Researcher: The target is phage tail assembly chaperone G from Eubacteriales, possibly a single domain of it: MKIKLNIDNKEKIFYLKKVKGSLYRRFLEIQQILIDSENSEKGYGLEHFDMMVTFICQAFNNQFTENELLDDIGADEITLKFYEIAKFVSDKTAEGMKRISKN

The starting minibinder is: NNTKQKLLLRVVMLMFKLLQMAQSSSISDKGAKEVEKFLDKVAEEAQKSLNSPNFEEIMAELAKELEAMLKKVKKSLQQ

A model of the two together, with the target as the first chain:
């Protein structure tokens, strides 16, 4: 998985190859926050967007800052990139659970 | 732009809820695969629509499809 960013007028490509334990743990925390928000009258908002931004940076080992991410790509692309990474993390988890006969 | 972001955020959150349900041990393997294929299609359509003049219509339709799938899966888990 990769993300392409323009930083200081240079195109840079960053890779997510391996789901580290810290990234997986953060994914589980975000998953729980979203579940808890489901029945909230407040719904989804800025706090969830900020979580997505931080998570994307963490997924790429903080090789770019949140401002560098926010200054280059639109909010809609950030939202879809978050889902893309979450799907990648989920797929790796599902493979592991199948080997344990959980799914 | 704010309206565009809210619609997309709603779609992505619905996709994430379905993804969680597909990971649940309460759903059958066949049900999980069906949901995952549906989510892959929705993600592809959402990505293609980012620069479309019909973006808002597409997001509204995807949200309706996602809500219908959520109800279907929730009902099957209750049975």
């Amino acid at each position: 998985m990769k993300i392409k960013l323009n930083i200081d007028n240079k195109e840079k490509i960053f890779y997510l190859k391996k789901v580290k334990g810290s990234l997986y743990r953060r994914f589980l925390e975000i998953q729980q926050i979203l579940i808890d928000s489901e029945n909230s009258e407040k719904g989804y908002g800025l706090e969830h967007f900020d979580m997505m931004v931080t998570f994307i940076c963490q997924a790429f080992n903080n090789q770019f800052t949140e401002n560098e991410l926010l200054d280059d790509i639109g909010a809609d692309e950030i939202t879809l990139k978050f889902y893309e990474i979450a799907k990648f993390v989920s797929d790796k988890t599902a493979e592991g659970m199948k080997r344990i006969s959980k799914n | 732009n704010n309206t565009k972001q809210k619609l997309l955020l709603r779609v992505v959150m619905l996709m994430f809820k379905l993804l969680q349900m597909a990971q649940s041990s309460s759903i059958s393997d066949k049900g999980a695969k069906e949901v995952e294929k549906f989510l892959d299609k929705v993600a592809e359509e959402a990505q293609k629509s980012l620069n479309s003049p019909n973006f808002e219509e597409i997001m509204a339709e995807l949200a309706k499809e996602l809500e219908a799938m959520l109800k279907k899966v929730k009902k099957s888990l209750q049975q």

Modeller: The structures and all effects on binding are model predictions, with no assay behind them.

Researcher: What happens with K6Q and L9A in the binder's first helix, plus A43F in its second?

Modeller: This design outperforms the start by a wide margin in silico and becomes the working design. Binder A43 only grazed target Y83, whereas F43 lies across L80, Y83 and E84, plausibly covering exposed nonpolar surface. Q6 hydrogen-bonds to the backbone of target Y44, where lysine made no lasting contact. A9 keeps Y44 but loses M52. The substitutions share the credit.

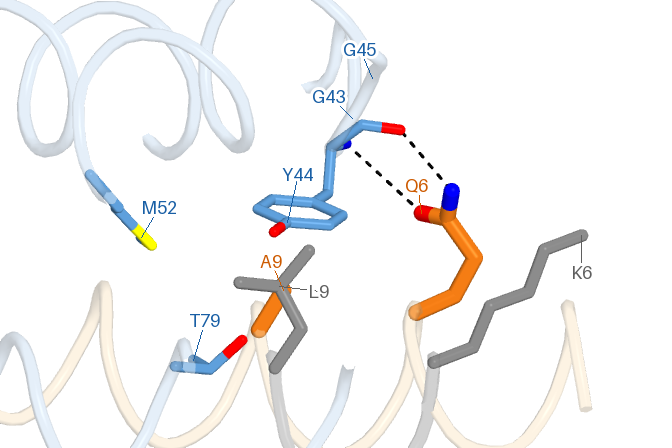
Binder L9A and K6Q near target Y44 and M52, with old side chains gray, new ones orange and target residues blue. Dashes in these pictures mark polar contacts in a single prediction; the text follows the consensus of the predictions, so the two can differ.

Researcher: And K4R, R10A, V12I and Q47I on top of that?

Modeller: They are predicted to be damaging. R4 preserves the salt bridge to target D76 and I47 gains contact with L80, but A10 cannot pair with target E38 as arginine did. I12 retains target Y83 and loses T79.

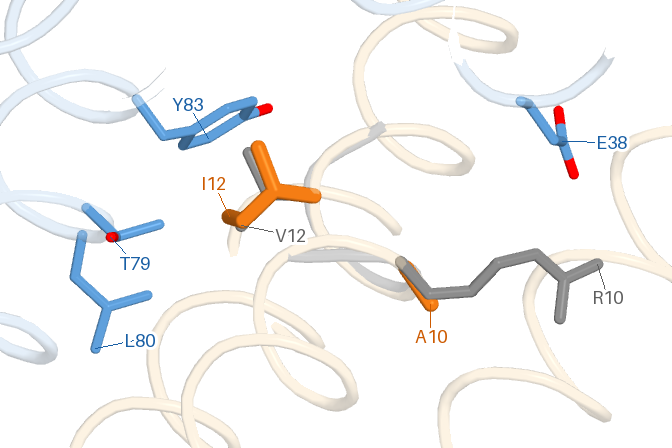
Binder V12I and R10A with target E38, T79 and Y83.

Researcher: What about tyrosines in the first helix, F16Y and Q23Y?

Modeller: The design underperforms badly in silico. Y16 hydrogen-bonds to the backbone of target F27 but loses F82 and Y83, so a hydroxyl may fit poorly in this largely nonpolar site. Y23 trades a hydrogen bond with target S90 for one with D91.

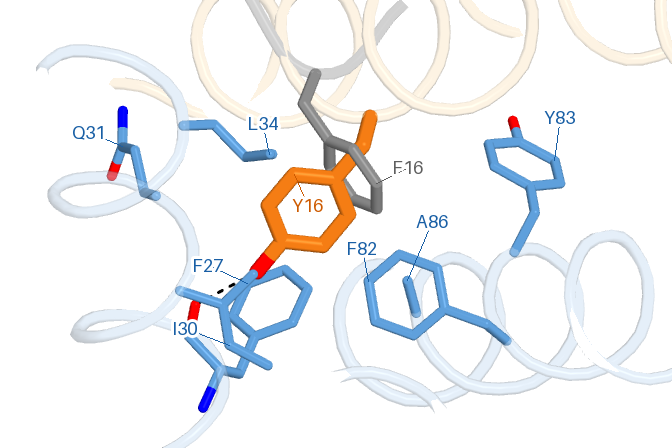
Binder F16Y among target F27, Q31, L34, F82 and Y83.

Researcher: How do L14M, L19V, L39V and A46M fare?

Modeller: They are predicted to be very damaging. M14 loses leucine's contact with target E38, and the shorter V19 no longer reaches K87. In the second helix, V39 stays at the fringe, and M46's closer contact with target L80 does not rescue the design.

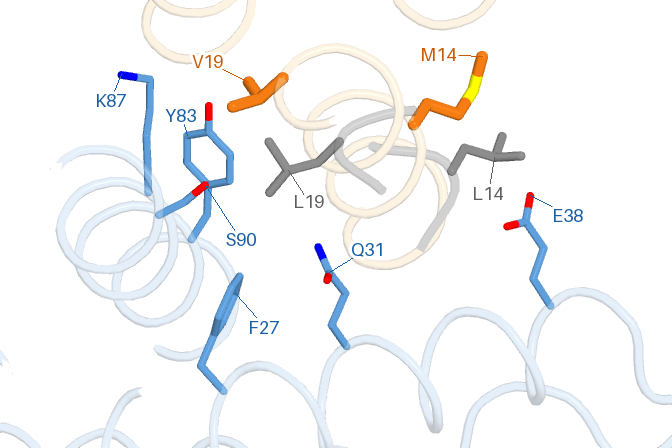
Binder L19V and L14M with target E38, K87 and S90.

Researcher: Suppose we take Q6G, A9I, V12F and Q47V.

Modeller: That greatly underperforms the working design in silico. I9 adds target M52, while F12 and V47 both rest against L80. However, G6 loses the hydrogen bond to the target Y44 backbone, and glycine's flexibility may also loosen the helix.

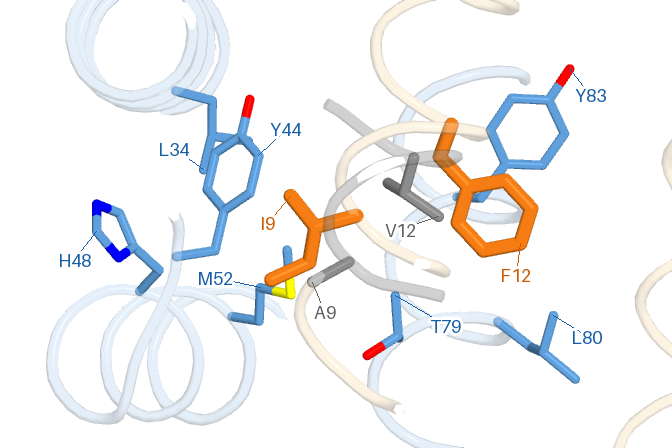
Binder V12F and A9I near target Y44, M52, L80 and Y83.

Researcher: What do Q20T and F43E do?

Modeller: The prediction is that they are severely damaging. E43 keeps target Y83 but loses L80 and brings a negative charge close to E84, so lost nonpolar contact and repulsion are both plausible causes. Binder T20 also shifts from target Q32 and I35 to Q31.

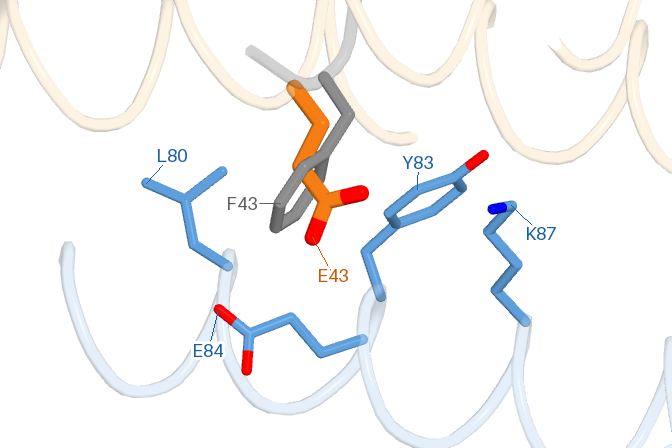
Binder F43E beside target L80, Y83 and E84.

Researcher: And Q23K with A46I?

Modeller: The pair underperforms in silico. K23 replaces a hydrogen bond to target S90 with a salt bridge to D91, and I46 meets L80. Elsewhere, binder Q6 loses target Y44 and binder L8 loses L80, which may outweigh those gains.

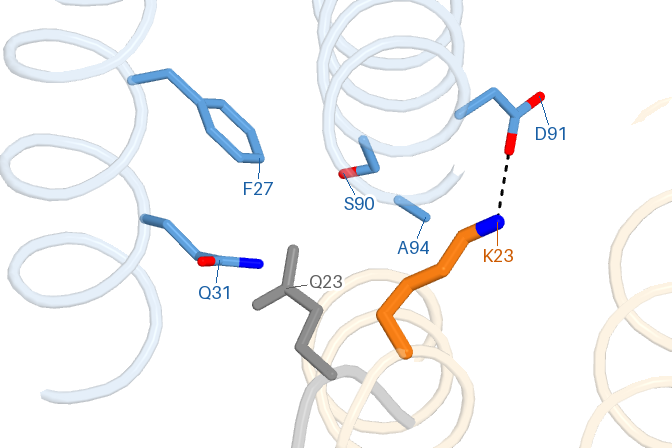
Binder Q23K near target S90 and D91.

Researcher: How about A9L, V12T, L14M and L19A, all in the first helix?

Modeller: These are predicted to be highly damaging. L9 regains target M52, but M14 and A19 lose E38 and K87 respectively. T12 keeps valine's partners, target T79 and Y83, although its hydroxyl may be costly to bury.

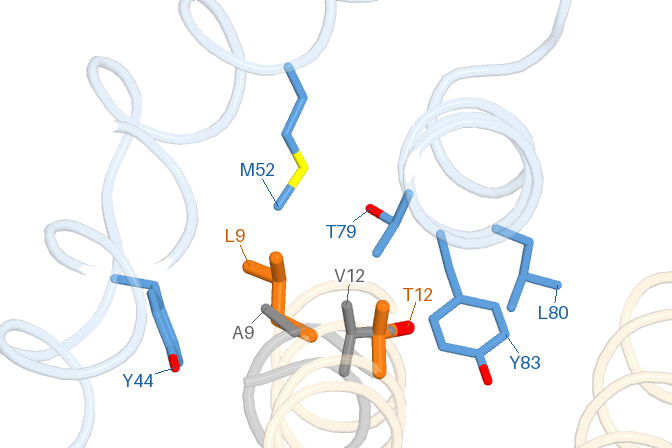
Binder V12T and A9L with target Y44, M52, T79 and Y83.

Researcher: What comes of V12Q, E36V and A46N?

Modeller: The design underperforms heavily in silico. Its placement on the target is too uncertain to read contacts from. Polar amides may be unwelcome where binder V12 met target T79 and Y83, and where binder A46 approached L80, but that is conjecture.

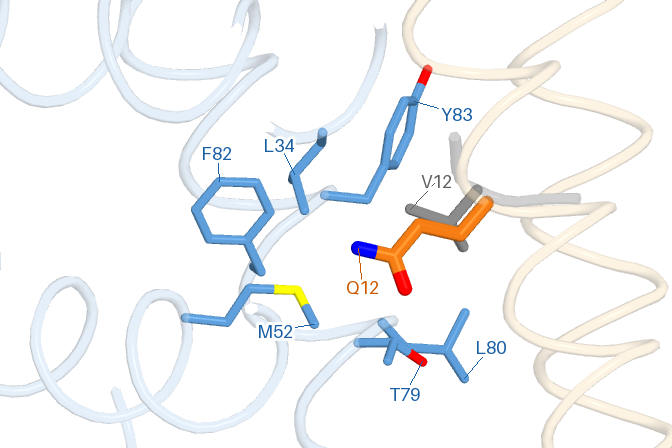
Binder V12Q with target T79, L80 and Y83.

Researcher: What about M13A and Q20K?

Modeller: They are predicted to be advantageous, and both enter the working design. A13 still touches target L34, E38 and Y44, suggesting that methionine's length is unnecessary, and alanine suits a helix. K20 keeps the hydrogen bond to target Q32 but loses I35. The contacts alone don't explain the gain.

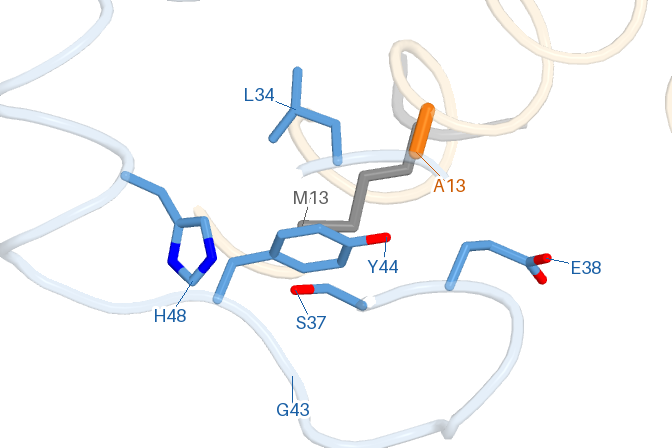
Binder M13A facing target L34, E38 and Y44.

Researcher: From there, L8V, K17S and A46P?

Modeller: A large loss in silico: the design clearly underperforms. V8 no longer reaches target D76. S17 forfeits lysine's salt bridge to target E38 and hydrogen bond to N39. P46 still touches target L80, but proline lacks a backbone hydrogen-bond donor and may distort the second helix.

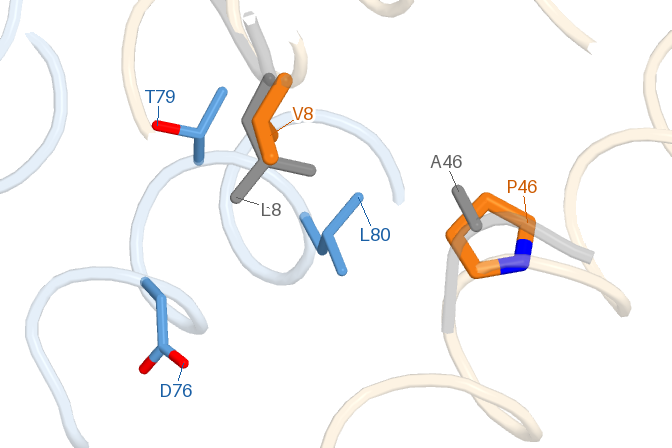
Binder L8V and A46P near target D76, T79 and L80.

Researcher: And A13F, Q23L and A46M?

Modeller: This combination is predicted to be strongly damaging. F13 reaches target H48 but loses E38, and its ring may crowd the interface. L23 cannot make glutamine's hydrogen bonds to target S90 and D91. M46 touches L80, as alanine already does in the working design.

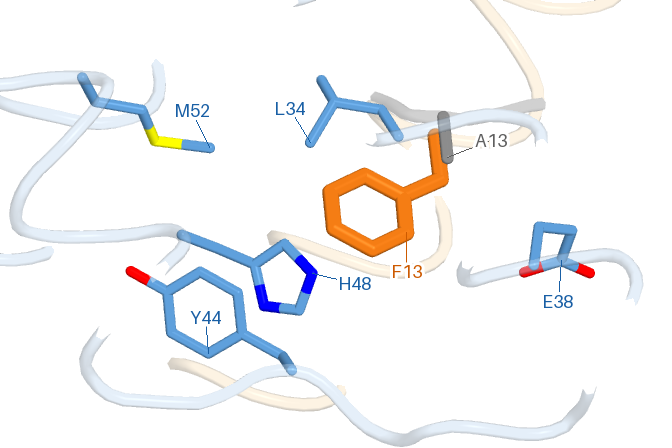
Binder A13F among target L34, E38, Y44 and H48.

Researcher: How does V12F do alongside F16M?

Modeller: It underperforms in silico. F12 adds target L80, while M16 keeps Q31 and Y83 but loses F27, L34, F82 and A86. Binder A13 also slips off target L34 and Y44, perhaps because the neighbouring ring shifts the helix.

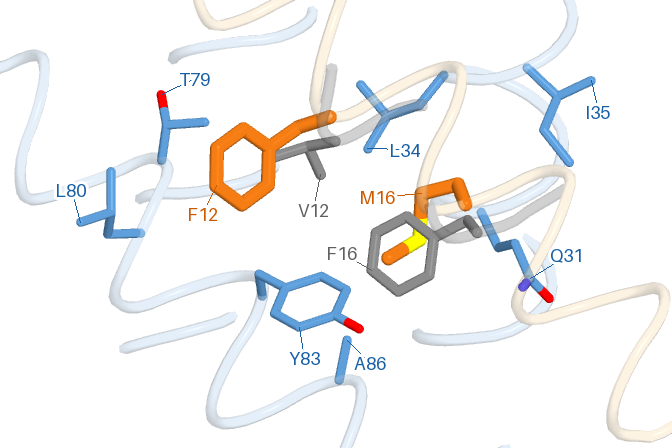
Binder F16M and V12F with target Q31, L34, L80 and Y83.

Researcher: What if F16M comes with K20Y, L39K and Q47R instead?

Modeller: That is predicted to be tolerated, with no real change, so the working design stays. Here M16 keeps most of phenylalanine's partners. Y20 exchanges the hydrogen bond to target Q32 for contact with Q31 and I35, R47 leans on L80, and K39 remains peripheral. This points toward V12F as the previous design's problem, though the other substitutions could be compensating.

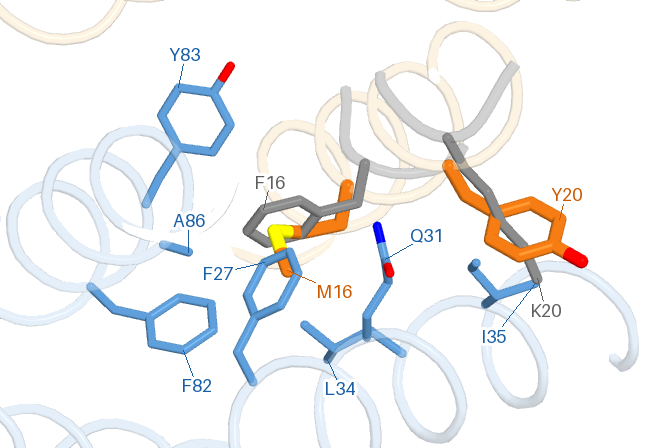
Binder F16M and K20Y with target F27, Q31, I35 and Y83.

Researcher: And Q6R, R10K, Q23W and A46L?

Modeller: Together they are predicted to be damaging. R6 keeps the hydrogen bond to the target Y44 backbone, and L46 keeps L80. But K10 touches target E38 without a salt bridge, and W23 abandons the hydrogen bonds to S90 and D91 to lie against A94 and K98.

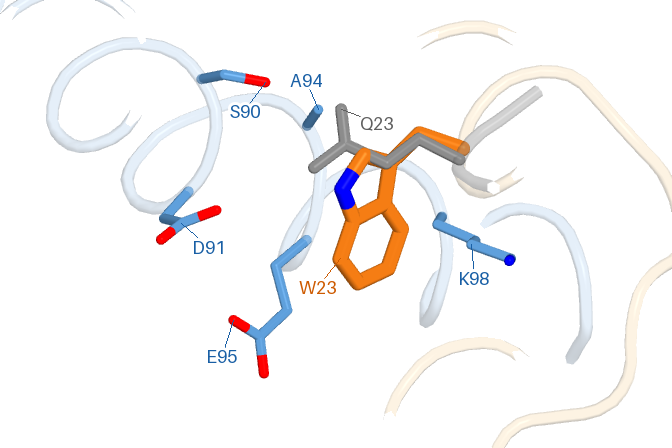
Binder Q23W near target S90, D91, A94 and K98.

Researcher: What about S26K and I27V, in the loop after the binder's first helix?

Modeller: They are predicted to be tolerated, leaving things about level, and are not carried forward. Neither position engages the target before or after.

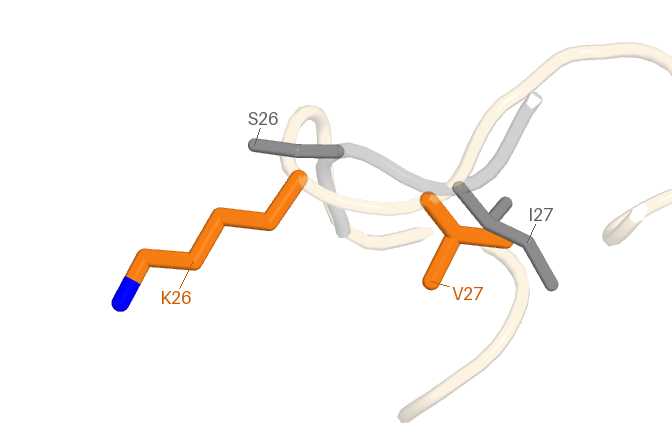
Binder I27V and S26K, with no target residue close enough to draw.

Researcher: How do R10I and E36A turn out?

Modeller: The design underperforms in silico. Each substitution removes a salt bridge, binder R10's with target E38 and binder E36's with target K87. Relieving E36's possible repulsion from target D91 apparently does not make up for that.

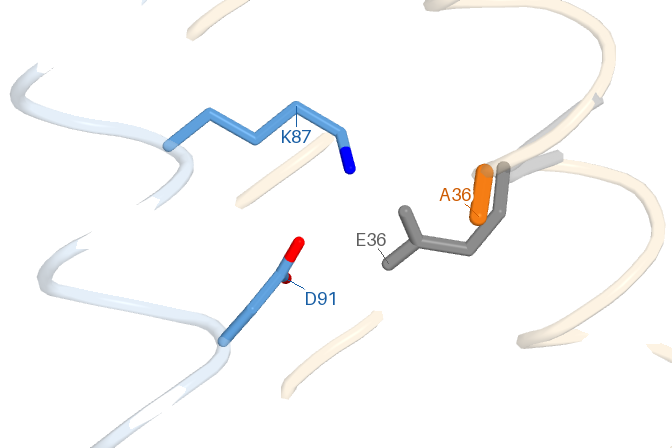
Binder E36A with target K87 and D91.

Researcher: And F16L, L19I, S25P and S26K?

Modeller: This outperforms the working design in silico and replaces it. Binder L19 had been only brushing target K87 and S90, whereas I19 sits against Y83 and K87, possibly a snugger fit. L16 has fewer partners than phenylalanine but keeps target Q31, L34 and Y83. P25 and K26 stay clear of the target, though proline may stiffen the loop. No single substitution can be credited.

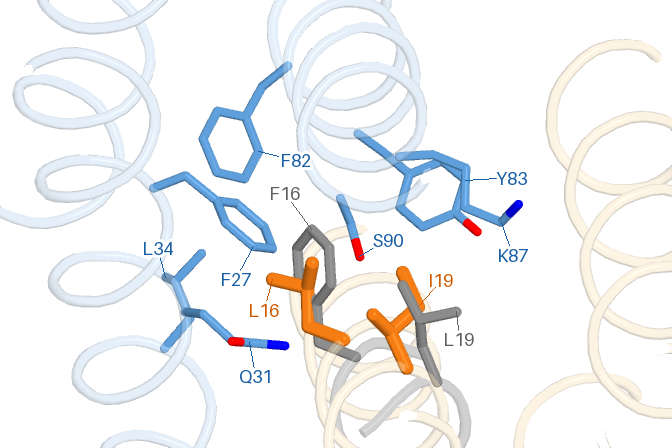
Binder F16L and L19I with target Q31, L34, Y83 and K87.

Researcher: What about K4R and Q5F, near the start of the first helix?

Modeller: They are predicted to be advantageous and are both kept. R4 maintains the salt bridge to target D76. F5 gives up glutamine's contact with target A75 and hydrogen bond to T79, and nestles among Y44, G45, H48, F49 and M52. That aromatic-rich patch suits a ring, making F5 the likelier contributor, though it is not isolated.

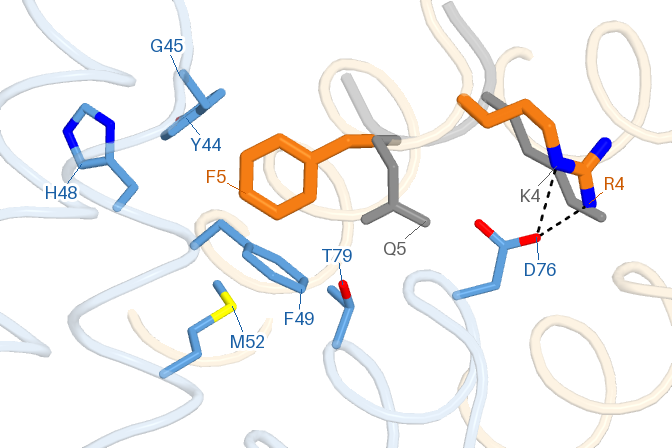
Binder Q5F and K4R with target Y44, H48, F49, M52 and D76.

Researcher: Which design is best overall?

Modeller: That last one, which far outperforms the start in silico and has a confidently predicted interface. It carries K4R, Q5F, K6Q, L9A, M13A, F16L, L19I, Q20K, S25P, S26K and A43F: NNTRFQLLARVVALMLKLIKMAQSPKISDKGAKEVEKFLDKVFEEAQKSLNSPNFEEIMAELAKELEAMLKKVKKSLQQ

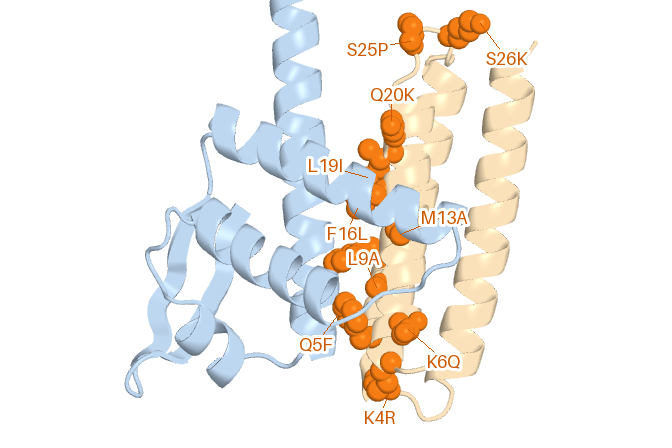
The final complex, with the target pale blue, the binder pale orange and side chains that differ from the start as orange spheres.

Researcher: So what does this target want from a binder?

Modeller: The predictions favor phenylalanine at binder position 5, for the patch around target Y44 and F49, and at 43, over L80 and Y83. Between those patches they favor moderate nonpolar side chains, binder L8, V12, L16 and I19, along the target helix bearing T79 and Y83. Alanine suffices at binder 9, 13 and 46.

Around that core, they favor positive charges at binder 4 for target D76 and at 10 and 17 for E38, with binder E36 opposite target K87. Binder Q6, K20 and Q23 supply hydrogen bonds to the target's Y44 backbone, Q32 and S90.

They disfavor an acid at binder 43, bulky or polar replacements at 12, a ring at 13, tyrosine at 16, shortening 19, and replacing R10, L14, Q23 or A46. Every substitution came with others, so these are tendencies, and an added contact is often no guarantee of stronger predicted binding.